# Fitting an antibody to the strands and loops of a DNA-binding protein

The surface covered here is a set of strands and neighbouring loops on a single-stranded DNA-binding protein from Enterobacterales, where basic side chains mix with greasy and aromatic ones. The binder is an antibody Fv. Every structure and outcome below comes from computation, and none from experiment.

Target sequence: MVTVTGKITKGPKRVQNRTGKVMAVATILALSDRRSAYPLRVIAFDLLALELMLYQFGQTITVNGRTAYWNGYQVTASHISH

Starting binder: VH: QVQLLESGAELARPGASVKLSCKASGYTDGDYEMQWVRQRPGQGLEWIGAIEAGDGEKRYSQKFKGKATLTADTSSSTASMQLSSLASEDSAVYYCARQDEESDYWGQGTSVTVSS VL: DIQMTQSPSSLSASLGGKVTITCKANQDVGDYFAWYQHKPGKGPRLLIYYASFLASGISSRFSGSGSGRDYSFSISNLEPEDAATYYCLQGYSAIYTFGGGTKLEIK

Modelled complex:
Amino acid sequence: MVTVTGKITKGPKRVQNRTGKVMAVATILALSDRRSAYPLRVIAFDLLALELMLYQFGQTITVNGRTAYWNGYQVTASHISH
Amino acid sequence: QVQLLESGAELARPGASVKLSCKASGYTDGDYEMQWVRQRPGQGLEWIGAIEAGDGEKRYSQKFKGKATLTADTSSSTASMQLSSLASEDSAVYYCARQDEESDYWGQGTSVTVSS
Amino acid sequence: DIQMTQSPSSLSASLGGKVTITCKANQDVGDYFAWYQHKPGKGPRLLIYYASFLASGISSRFSGSGSGRDYSFSISNLEPEDAATYYCLQGYSAIYTFGGGTKLEIK
Repeated sequence: MVTVTGKITKGPKRVQNRTGKVMAVATILALSDRRSAYPLRVIAFDLLALELMLYQFGQTITVNGRTAYWNGYQVTASHISH
Repeated sequence: QVQLLESGAELARPGASVKLSCKASGYTDGDYEMQWVRQRPGQGLEWIGAIEAGDGEKRYSQKFKGKATLTADTSSSTASMQLSSLASEDSAVYYCARQDEESDYWGQGTSVTVSS
Repeated sequence: DIQMTQSPSSLSASLGGKVTITCKANQDVGDYFAWYQHKPGKGPRLLIYYASFLASGISSRFSGSGSGRDYSFSISNLEPEDAATYYCLQGYSAIYTFGGGTKLEIK
């Protein structure tokens, strides 16, 4: 589990599969103590996907979630706040 | 539309090195990840590694650490993989690949043949 | 490296039928799971990503499901062009892992 804060630079965008599962994807410009700011994809499912869809380009959000490396480094959200 | 063009077939002797290239054309940006995959004759797909074009960060399958070296040149939109200390088991078709959010793009494959 | 057990290694099926292929990871991969089609002489093609989402332009005859360690992939209403080798892939870890593949023949 990690916590990352950054400003939305792309999306959010919603996708739905055949069974009605919802995913939302956004990119944030994440800040780090040990490196320059970097783009990070944020993935959210179902209720959190709908919550992510409420945020807008340029808004700063804080995401807690599980990390993965699908198509580069990303975080699947467990919680989103601003 | 992104297209990936890989370098031509390679014939090498055991112990030699080869460098395969993969040039992206069409839509490109600086924050993509290029992946490399191989298939030996009669075998399944093997993931070799990936490189982030923007910061040069690299990831390698444990099997290919020390065998493969990945580089990327964003000015020419070209990713490269050097294979060192070639052996007969390295004879395979090598693919480069990248992915947009919902689509993937693959090169045509480069055949590498290591002959005695 | 995460190990992937894909079953079966091969199968044969009739046009218009349905097939199901499974993969088991040796740890939880959190839905970071994909399915690829590979035909001789061509590069692989992404069919399913995030376990159950169709890639762009892919027929809804293809489907994926599962979670945790256990994932399934199905093709319904089989067509001749579905003859190929199919691979699962986990993309959770820094080191991706393909399953061993399933060769599908259409008779």

Numbering runs sequentially along each chain, without an antibody numbering scheme. Binder residues are marked VH or VL, and unmarked residues belong to the target. Each mutant is built from, and compared with, the best design so far, called the incumbent.

## CDR-H3 and the contacts around it

What happens with VH p.Glu101Gln in CDR-H3 and VL p.Ala94Ser in CDR-L3? The mutant ranks lower. VH Gln101 settles against Val25, where the glutamate had no stable partner, and VL Ser94 rests on Tyr69 as the alanine did. However, VL Tyr92 loses its backbone hydrogen bond to Tyr69, which may outweigh the gain.

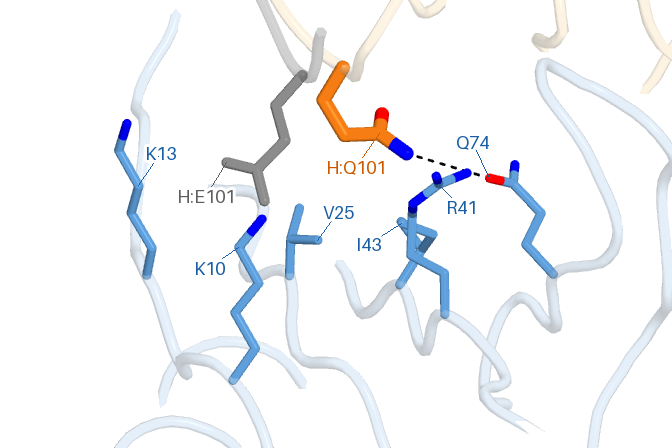
VH p.Glu101Gln near Lys13, Val25 and Arg41, with the old side chain gray, the new one orange and target residues blue. Here and below, any dashes link polar atoms that lie close in one sampled model; some don't hold up in repeat predictions, and the text doesn't count them.

How does VH p.Arg59Thr in CDR-H2 fare alongside VH p.Asp100Ala in CDR-H3? It is far inferior by the score. The long VH Arg59 lies against Tyr69, and threonine seems too short to do so. VH position 100 only grazes Asn71 either way. The backbone hydrogen bonds from VL Gly91 to Trp70 and VL Tyr92 to Tyr69 also disappear.

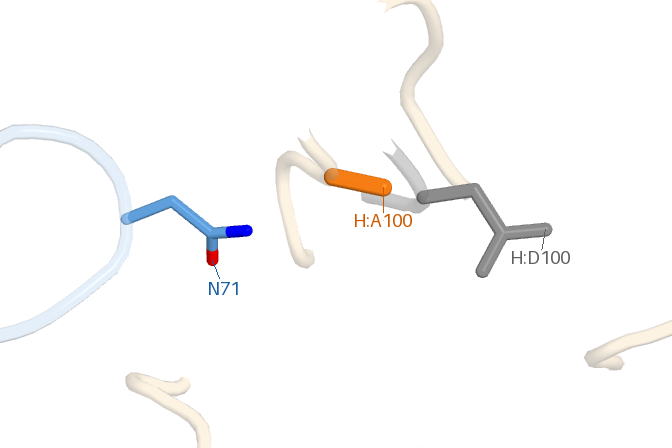
VH p.Asp100Ala beside Asn71.

What about VH p.Glu101Pro with VL p.Phe53Tyr in CDR-L2? The pair is predicted to be very harmful. No reliable binding pose emerges, so there are no new contacts to inspect. VL Phe53 ordinarily nestles among Val15, Gln16, Asn17, Lys21, Met23 and Phe45. An added hydroxyl might fit poorly there, or proline might distort CDR-H3.

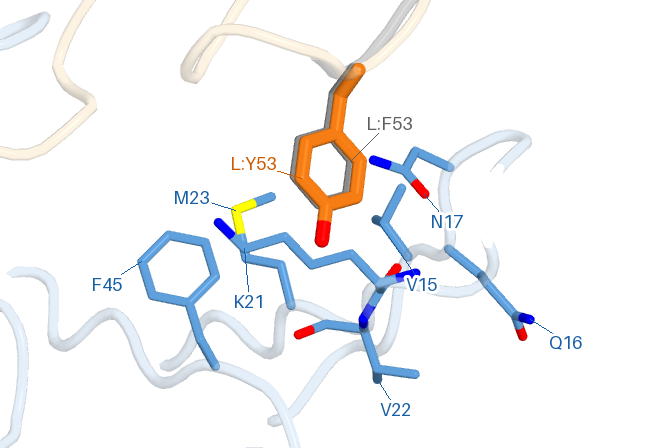
VL p.Phe53Tyr laid onto the incumbent's pose, near Val15, Asn17, Met23 and Phe45.

## The loop around Trp70 and the strands beside it

How does CDR-L3 take VL p.Tyr92Trp, p.Ser93Asn and p.Tyr96Arg together? This mutant ranks lower. VL Trp92 still leans on Arg66 but lacks the backbone bond to Tyr69, and VL Asn93 loses the serine's faint touch on Tyr69. VL Tyr96 lay against Tyr69 and Trp70 and hydrogen-bonded to the backbone of Tyr69 and Asn71, whereas the arginine packs and bonds only with Trp70. VH Gln99 and VL Leu89 also let go of Trp70, suggesting a looser hold on the loop.

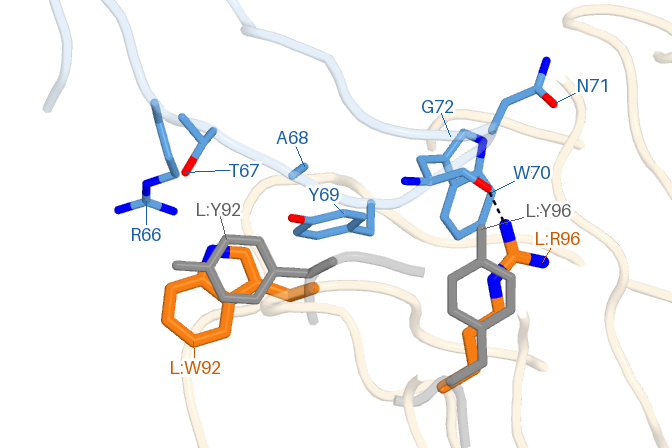
VL p.Tyr96Arg and p.Tyr92Trp along the stretch from Arg66 to Gly72.

What comes of combining VH p.Arg59Asn, VH p.Glu101Arg and VL p.Tyr92Trp? The result is far inferior by the score. The complex cannot be modelled with confidence. VH Arg59 and VL Tyr92, both partners of Tyr69, change at once, and VH Arg101 brings positive charge toward an already basic surface. Any of these could contribute.

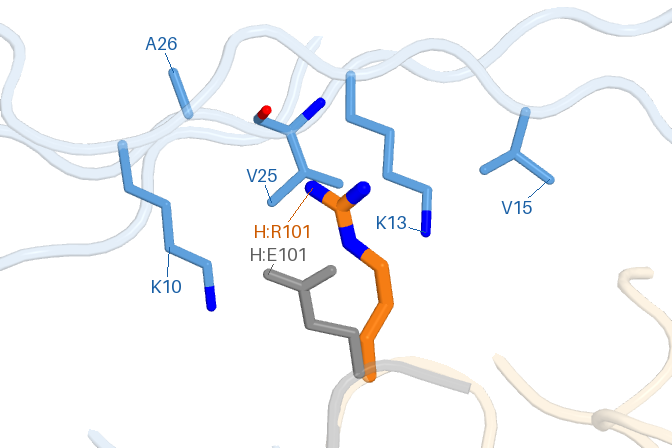
VH p.Glu101Arg laid onto the incumbent's pose, near Lys10, Lys13 and Val25.

Can CDR-L2 accommodate VL p.Tyr50His, p.Ser52Arg and p.Phe53Asn? The mutant ranks far lower, with no dependable pose. In the incumbent, VL Tyr50 covers Met23, Ile43 and Trp70 and hydrogen-bonds to Gln74, while VL Ser52 bonds to Asn17. Making VL Tyr50 and VL Phe53 smaller and more polar probably sacrifices much of the hydrophobic contact.

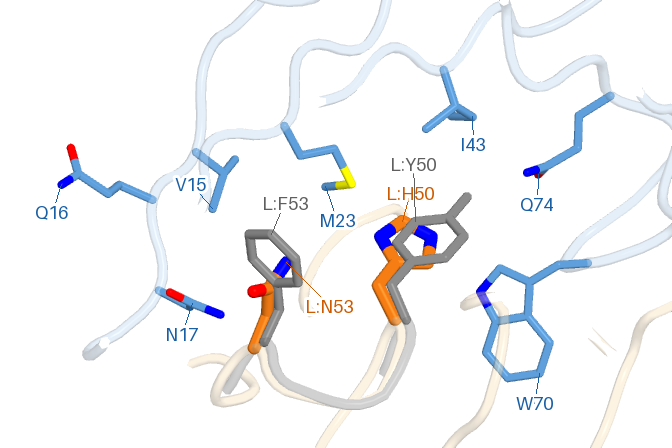
VL p.Phe53Asn and p.Tyr50His laid onto the incumbent's pose, near Val15, Met23, Ile43 and Trp70.

Where does VH p.Glu101Val lead when joined by VL p.Gly30His and p.Tyr32Glu in CDR-L1? The mutant ranks higher and becomes the incumbent, carrying all three substitutions forward. VL Tyr32 packed against Ala68, Trp70 and Gln74 and bonded to Thr76. The glutamate keeps the Trp70 contact and forms a salt bridge with Arg66, which VL His30, like the glycine, merely brushes. VH Val101 gives Val25 a nonpolar partner, although glutamine also reached Val25 in a lower-ranking mutant. The charge pairing and greasy contact plausibly offset packing lost elsewhere on Trp70 and Phe45, but neither is tested alone.

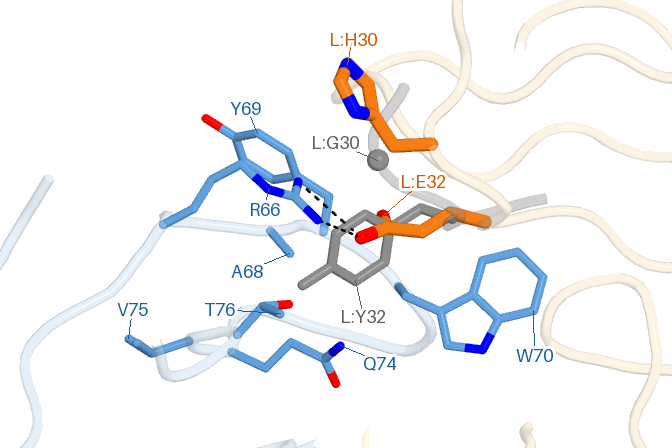
VL p.Tyr32Glu and p.Gly30His near Arg66, Ala68, Trp70 and Thr76.

What follows from VL p.Tyr49Gln in the framework, together with VL p.Phe53Asp and p.Tyr92Pro? The set is predicted to be strongly harmful, and it yields no trustworthy pose. VL Tyr49 and VL Phe53 both rest on Met23, a poor partner for polar or charged replacements. VL Tyr92 has only glancing contacts by now, though proline could reshape its loop.

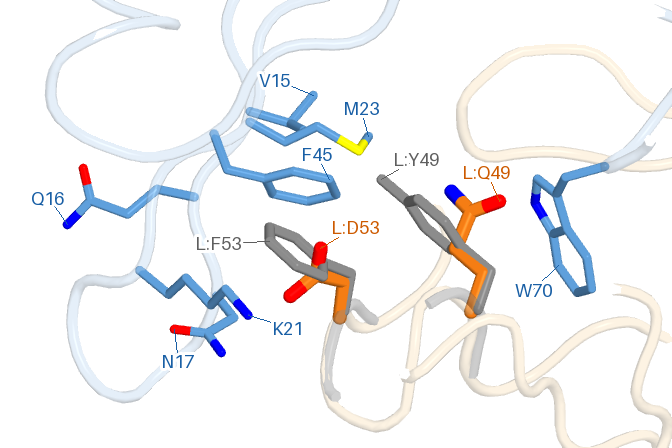
VL p.Phe53Asp and p.Tyr49Gln laid onto the incumbent's pose, around Val15, Lys21, Met23 and Trp70.

## Charged edges and the Met23 patch

How do VH p.Asp29Tyr in CDR-H1 and VH p.Glu52Asp in CDR-H2 compare? They leave the design inferior by the score. VH Asp29 forms a salt bridge with Lys10 in the incumbent, and tyrosine finds no lasting contact in its place. The shorter VH Asp52 gives up a light touch on Gly72 and Tyr73. VH Gln99 and VH Val101 gain contacts, but VH Arg59 leaves Tyr69 and VL Glu32 leaves Trp70. The missing charge pair is one likely cost.

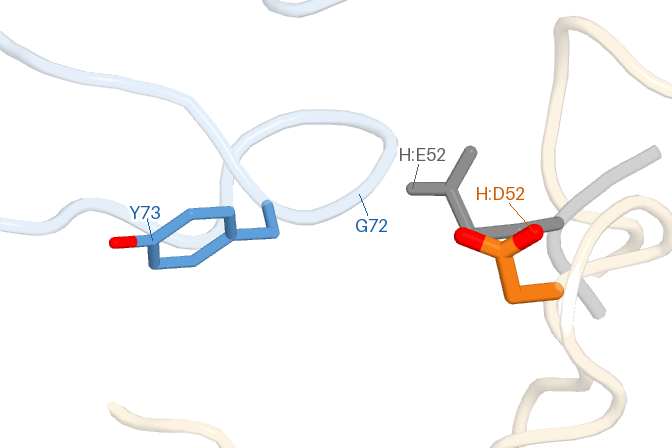
VH p.Glu52Asp beside Gly72 and Tyr73.

What is the effect of VL p.Phe33Leu in CDR-L1 with VL p.Phe53Asn? The mutant ranks far lower. VL Asn53 hydrogen-bonds to the backbone of Lys21 but gives up the ring's broad packing from Val15 to Met23, apparently a poor exchange. VL Leu33 loses a marginal touch on Trp70, and VL Glu32 parts from both Arg66 and Trp70.

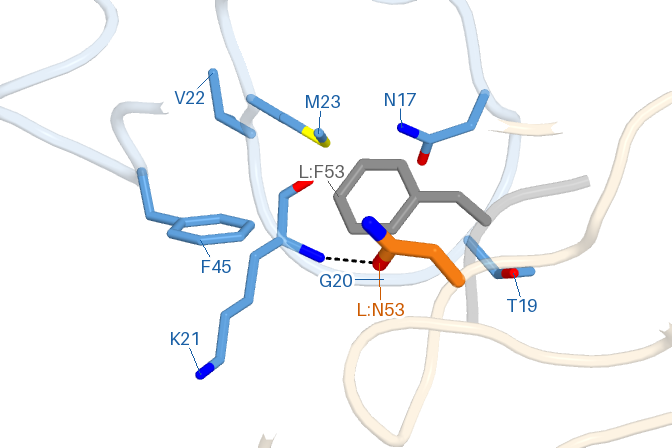
VL p.Phe53Asn near Asn17, Lys21, Met23 and Phe45.

And VL p.Phe33Ile paired with VL p.Tyr50Asn? This pair is predicted to be very harmful, leaving the pose unresolved. In the incumbent, VL Tyr50 spans Met23, Phe45 and Trp70 and bonds to Gln74, a reach that asparagine lacks. VL Phe33 hardly meets the target, but replacing it might disturb the support beneath CDR-L1.

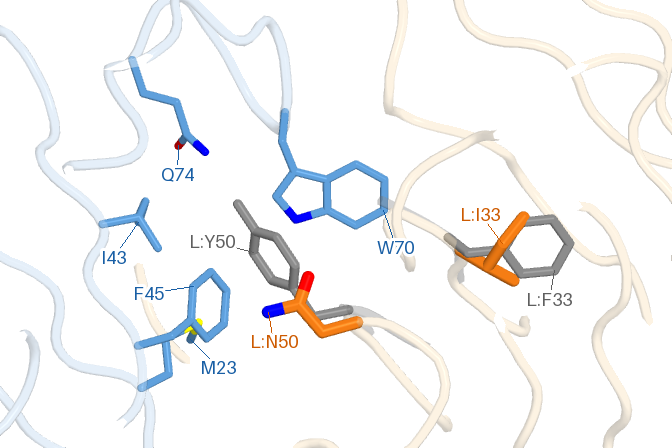
VL p.Tyr50Asn and p.Phe33Ile laid onto the incumbent's pose, near Met23, Phe45, Trp70 and Gln74.

What do VH p.Glu102Tyr in CDR-H3 and VL p.Tyr49Phe do? They are predicted to be harmless, but with the ranking about level, the incumbent stays. VH Tyr102 swaps a salt bridge to Lys13 for packing on the same lysine and keeps the Val15 contact. VL Phe49 rests on Met23 just as tyrosine did, suggesting that the ring matters more than the hydroxyl.

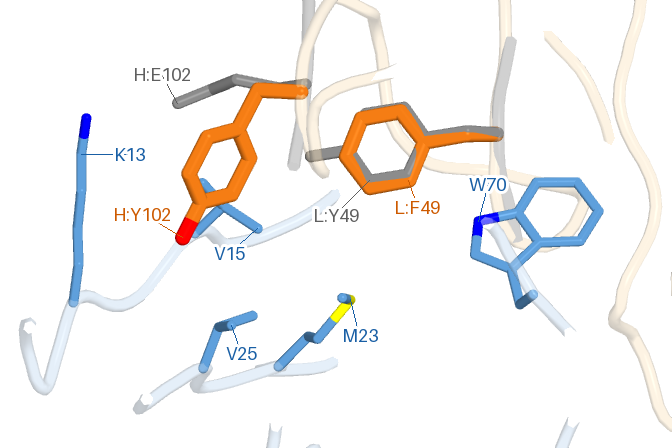
VH p.Glu102Tyr and VL p.Tyr49Phe near Lys13, Val15, Met23 and Trp70.

## Backbone contacts from Tyr69 to Tyr73

How does the design respond to VH p.Asp100Gly with VL p.Tyr50Pro and p.Tyr92Met? It ranks far lower, and no convincing pose is found. VH Asp100 and VL Tyr92 only skim the target in the incumbent, so losing the ring of VL Tyr50 is the clearest suspect. Glycine and proline could also alter the shapes of their loops.

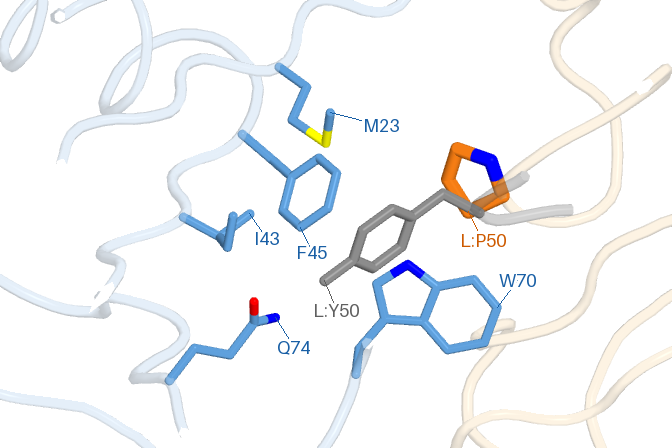
VL p.Tyr50Pro laid onto the incumbent's pose, near Met23, Phe45, Trp70 and Gln74.

What changes with VL p.Ser52Asp and p.Tyr96Trp? The mutant is superior by the score, and both substitutions pass into the new incumbent. VL Asp52 retains the hydrogen bond to Asn17. VL Trp96 keeps the bond to the Tyr69 backbone, but not the tyrosine's packing there or its bond to Asn71. Meanwhile, VL Gly91 gains backbone bonds with Tyr69 and Trp70, and VL Tyr49 reaches Trp70. The larger ring may seat the loop more favorably, even though VH Glu33 loses its Asn71 packing and Gly72 bond, and VL Asp31 its salt bridge to Lys21.

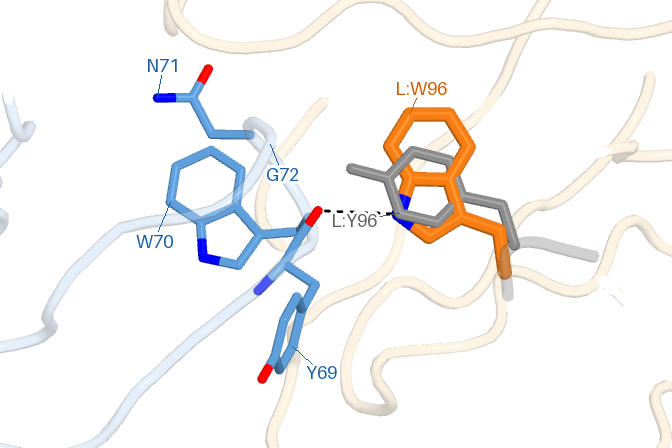
VL p.Tyr96Trp beside Tyr69, Trp70, Asn71 and Gly72.

What if VH p.Asp29Trp accompanies the reversion VL p.Trp96Tyr? The mutant ranks far lower. VH Trp29 forfeits the Lys10 salt bridge and finds no steady replacement. VL Tyr96 recovers its former contacts, as does VH Glu33, while the VL Gly91 backbone bonds and the contact between VL Tyr49 and Trp70 vanish. This reversal suggests that VL Trp96 shapes how the loop sits, although its share of the drop cannot be separated from that of VH Asp29.

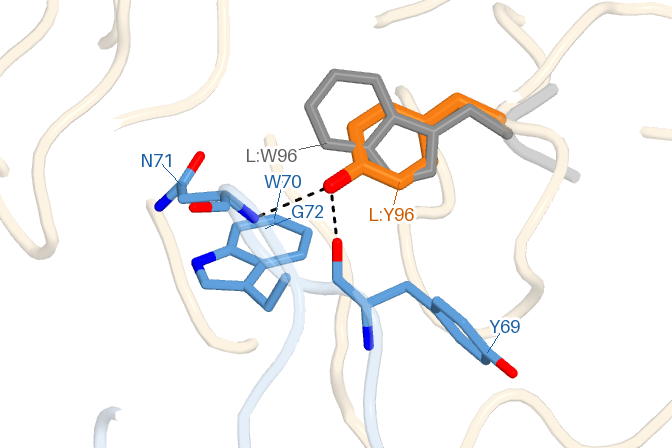
VL p.Trp96Tyr beside Tyr69, Trp70, Asn71 and Gly72.

## The whole interface

The best design overall carries VH p.Glu101Val and VL p.Gly30His, p.Tyr32Glu, p.Ser52Asp and p.Tyr96Trp. It ranks far higher than the starting binder, and its interface is modelled with confidence.

Its sequence: VH: QVQLLESGAELARPGASVKLSCKASGYTDGDYEMQWVRQRPGQGLEWIGAIEAGDGEKRYSQKFKGKATLTADTSSSTASMQLSSLASEDSAVYYCARQDVESDYWGQGTSVTVSS VL: DIQMTQSPSSLSASLGGKVTITCKANQDVHDEFAWYQHKPGKGPRLLIYYADFLASGISSRFSGSGSGRDYSFSISNLEPEDAATYYCLQGYSAIWTFGGGTKLEIK

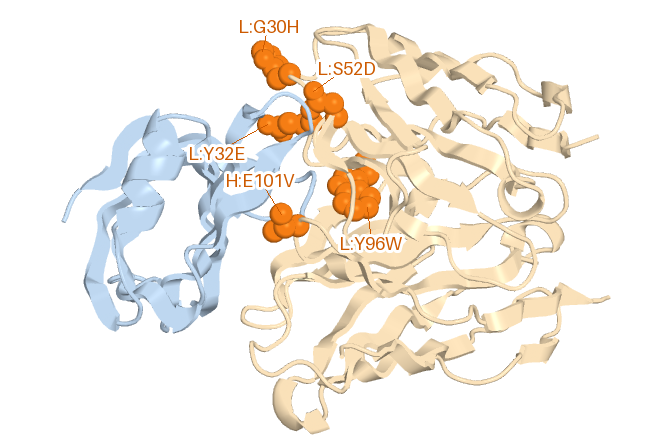
The whole final complex, with the target pale blue, the binder pale orange and side chains that differ from the start as orange spheres.

Because substitutions always came in groups, preferences at single positions are inferences. The predictions favor aromatic cover for the patch around Met23: phenylalanine at VL 53, tyrosine at VL 50, and either one at VL 49. On the loop containing Tyr69 and Trp70, they favor tryptophan at VL 96, backbone hydrogen bonds from VL Gly91 and the long side chain of VH Arg59. A small nonpolar residue at VH 101 suits Val25.

Around that core, the favored design meets basic residues with acids. VL Glu32 pairs with Arg66, VH Asp29 with Lys10, VH Asp55 with Arg35, and VH Asp100 with Lys10 and Arg41. Lys13 appears to accept either glutamate or tyrosine at VH 102.

The predictions argue against small or polar replacements for the CDR-L2 rings, where even tyrosine at VL 53 appears only in a much poorer mutant. Also best avoided are aromatics in place of VH Asp29, shorter side chains at VH 59, and new prolines in the contacting loops.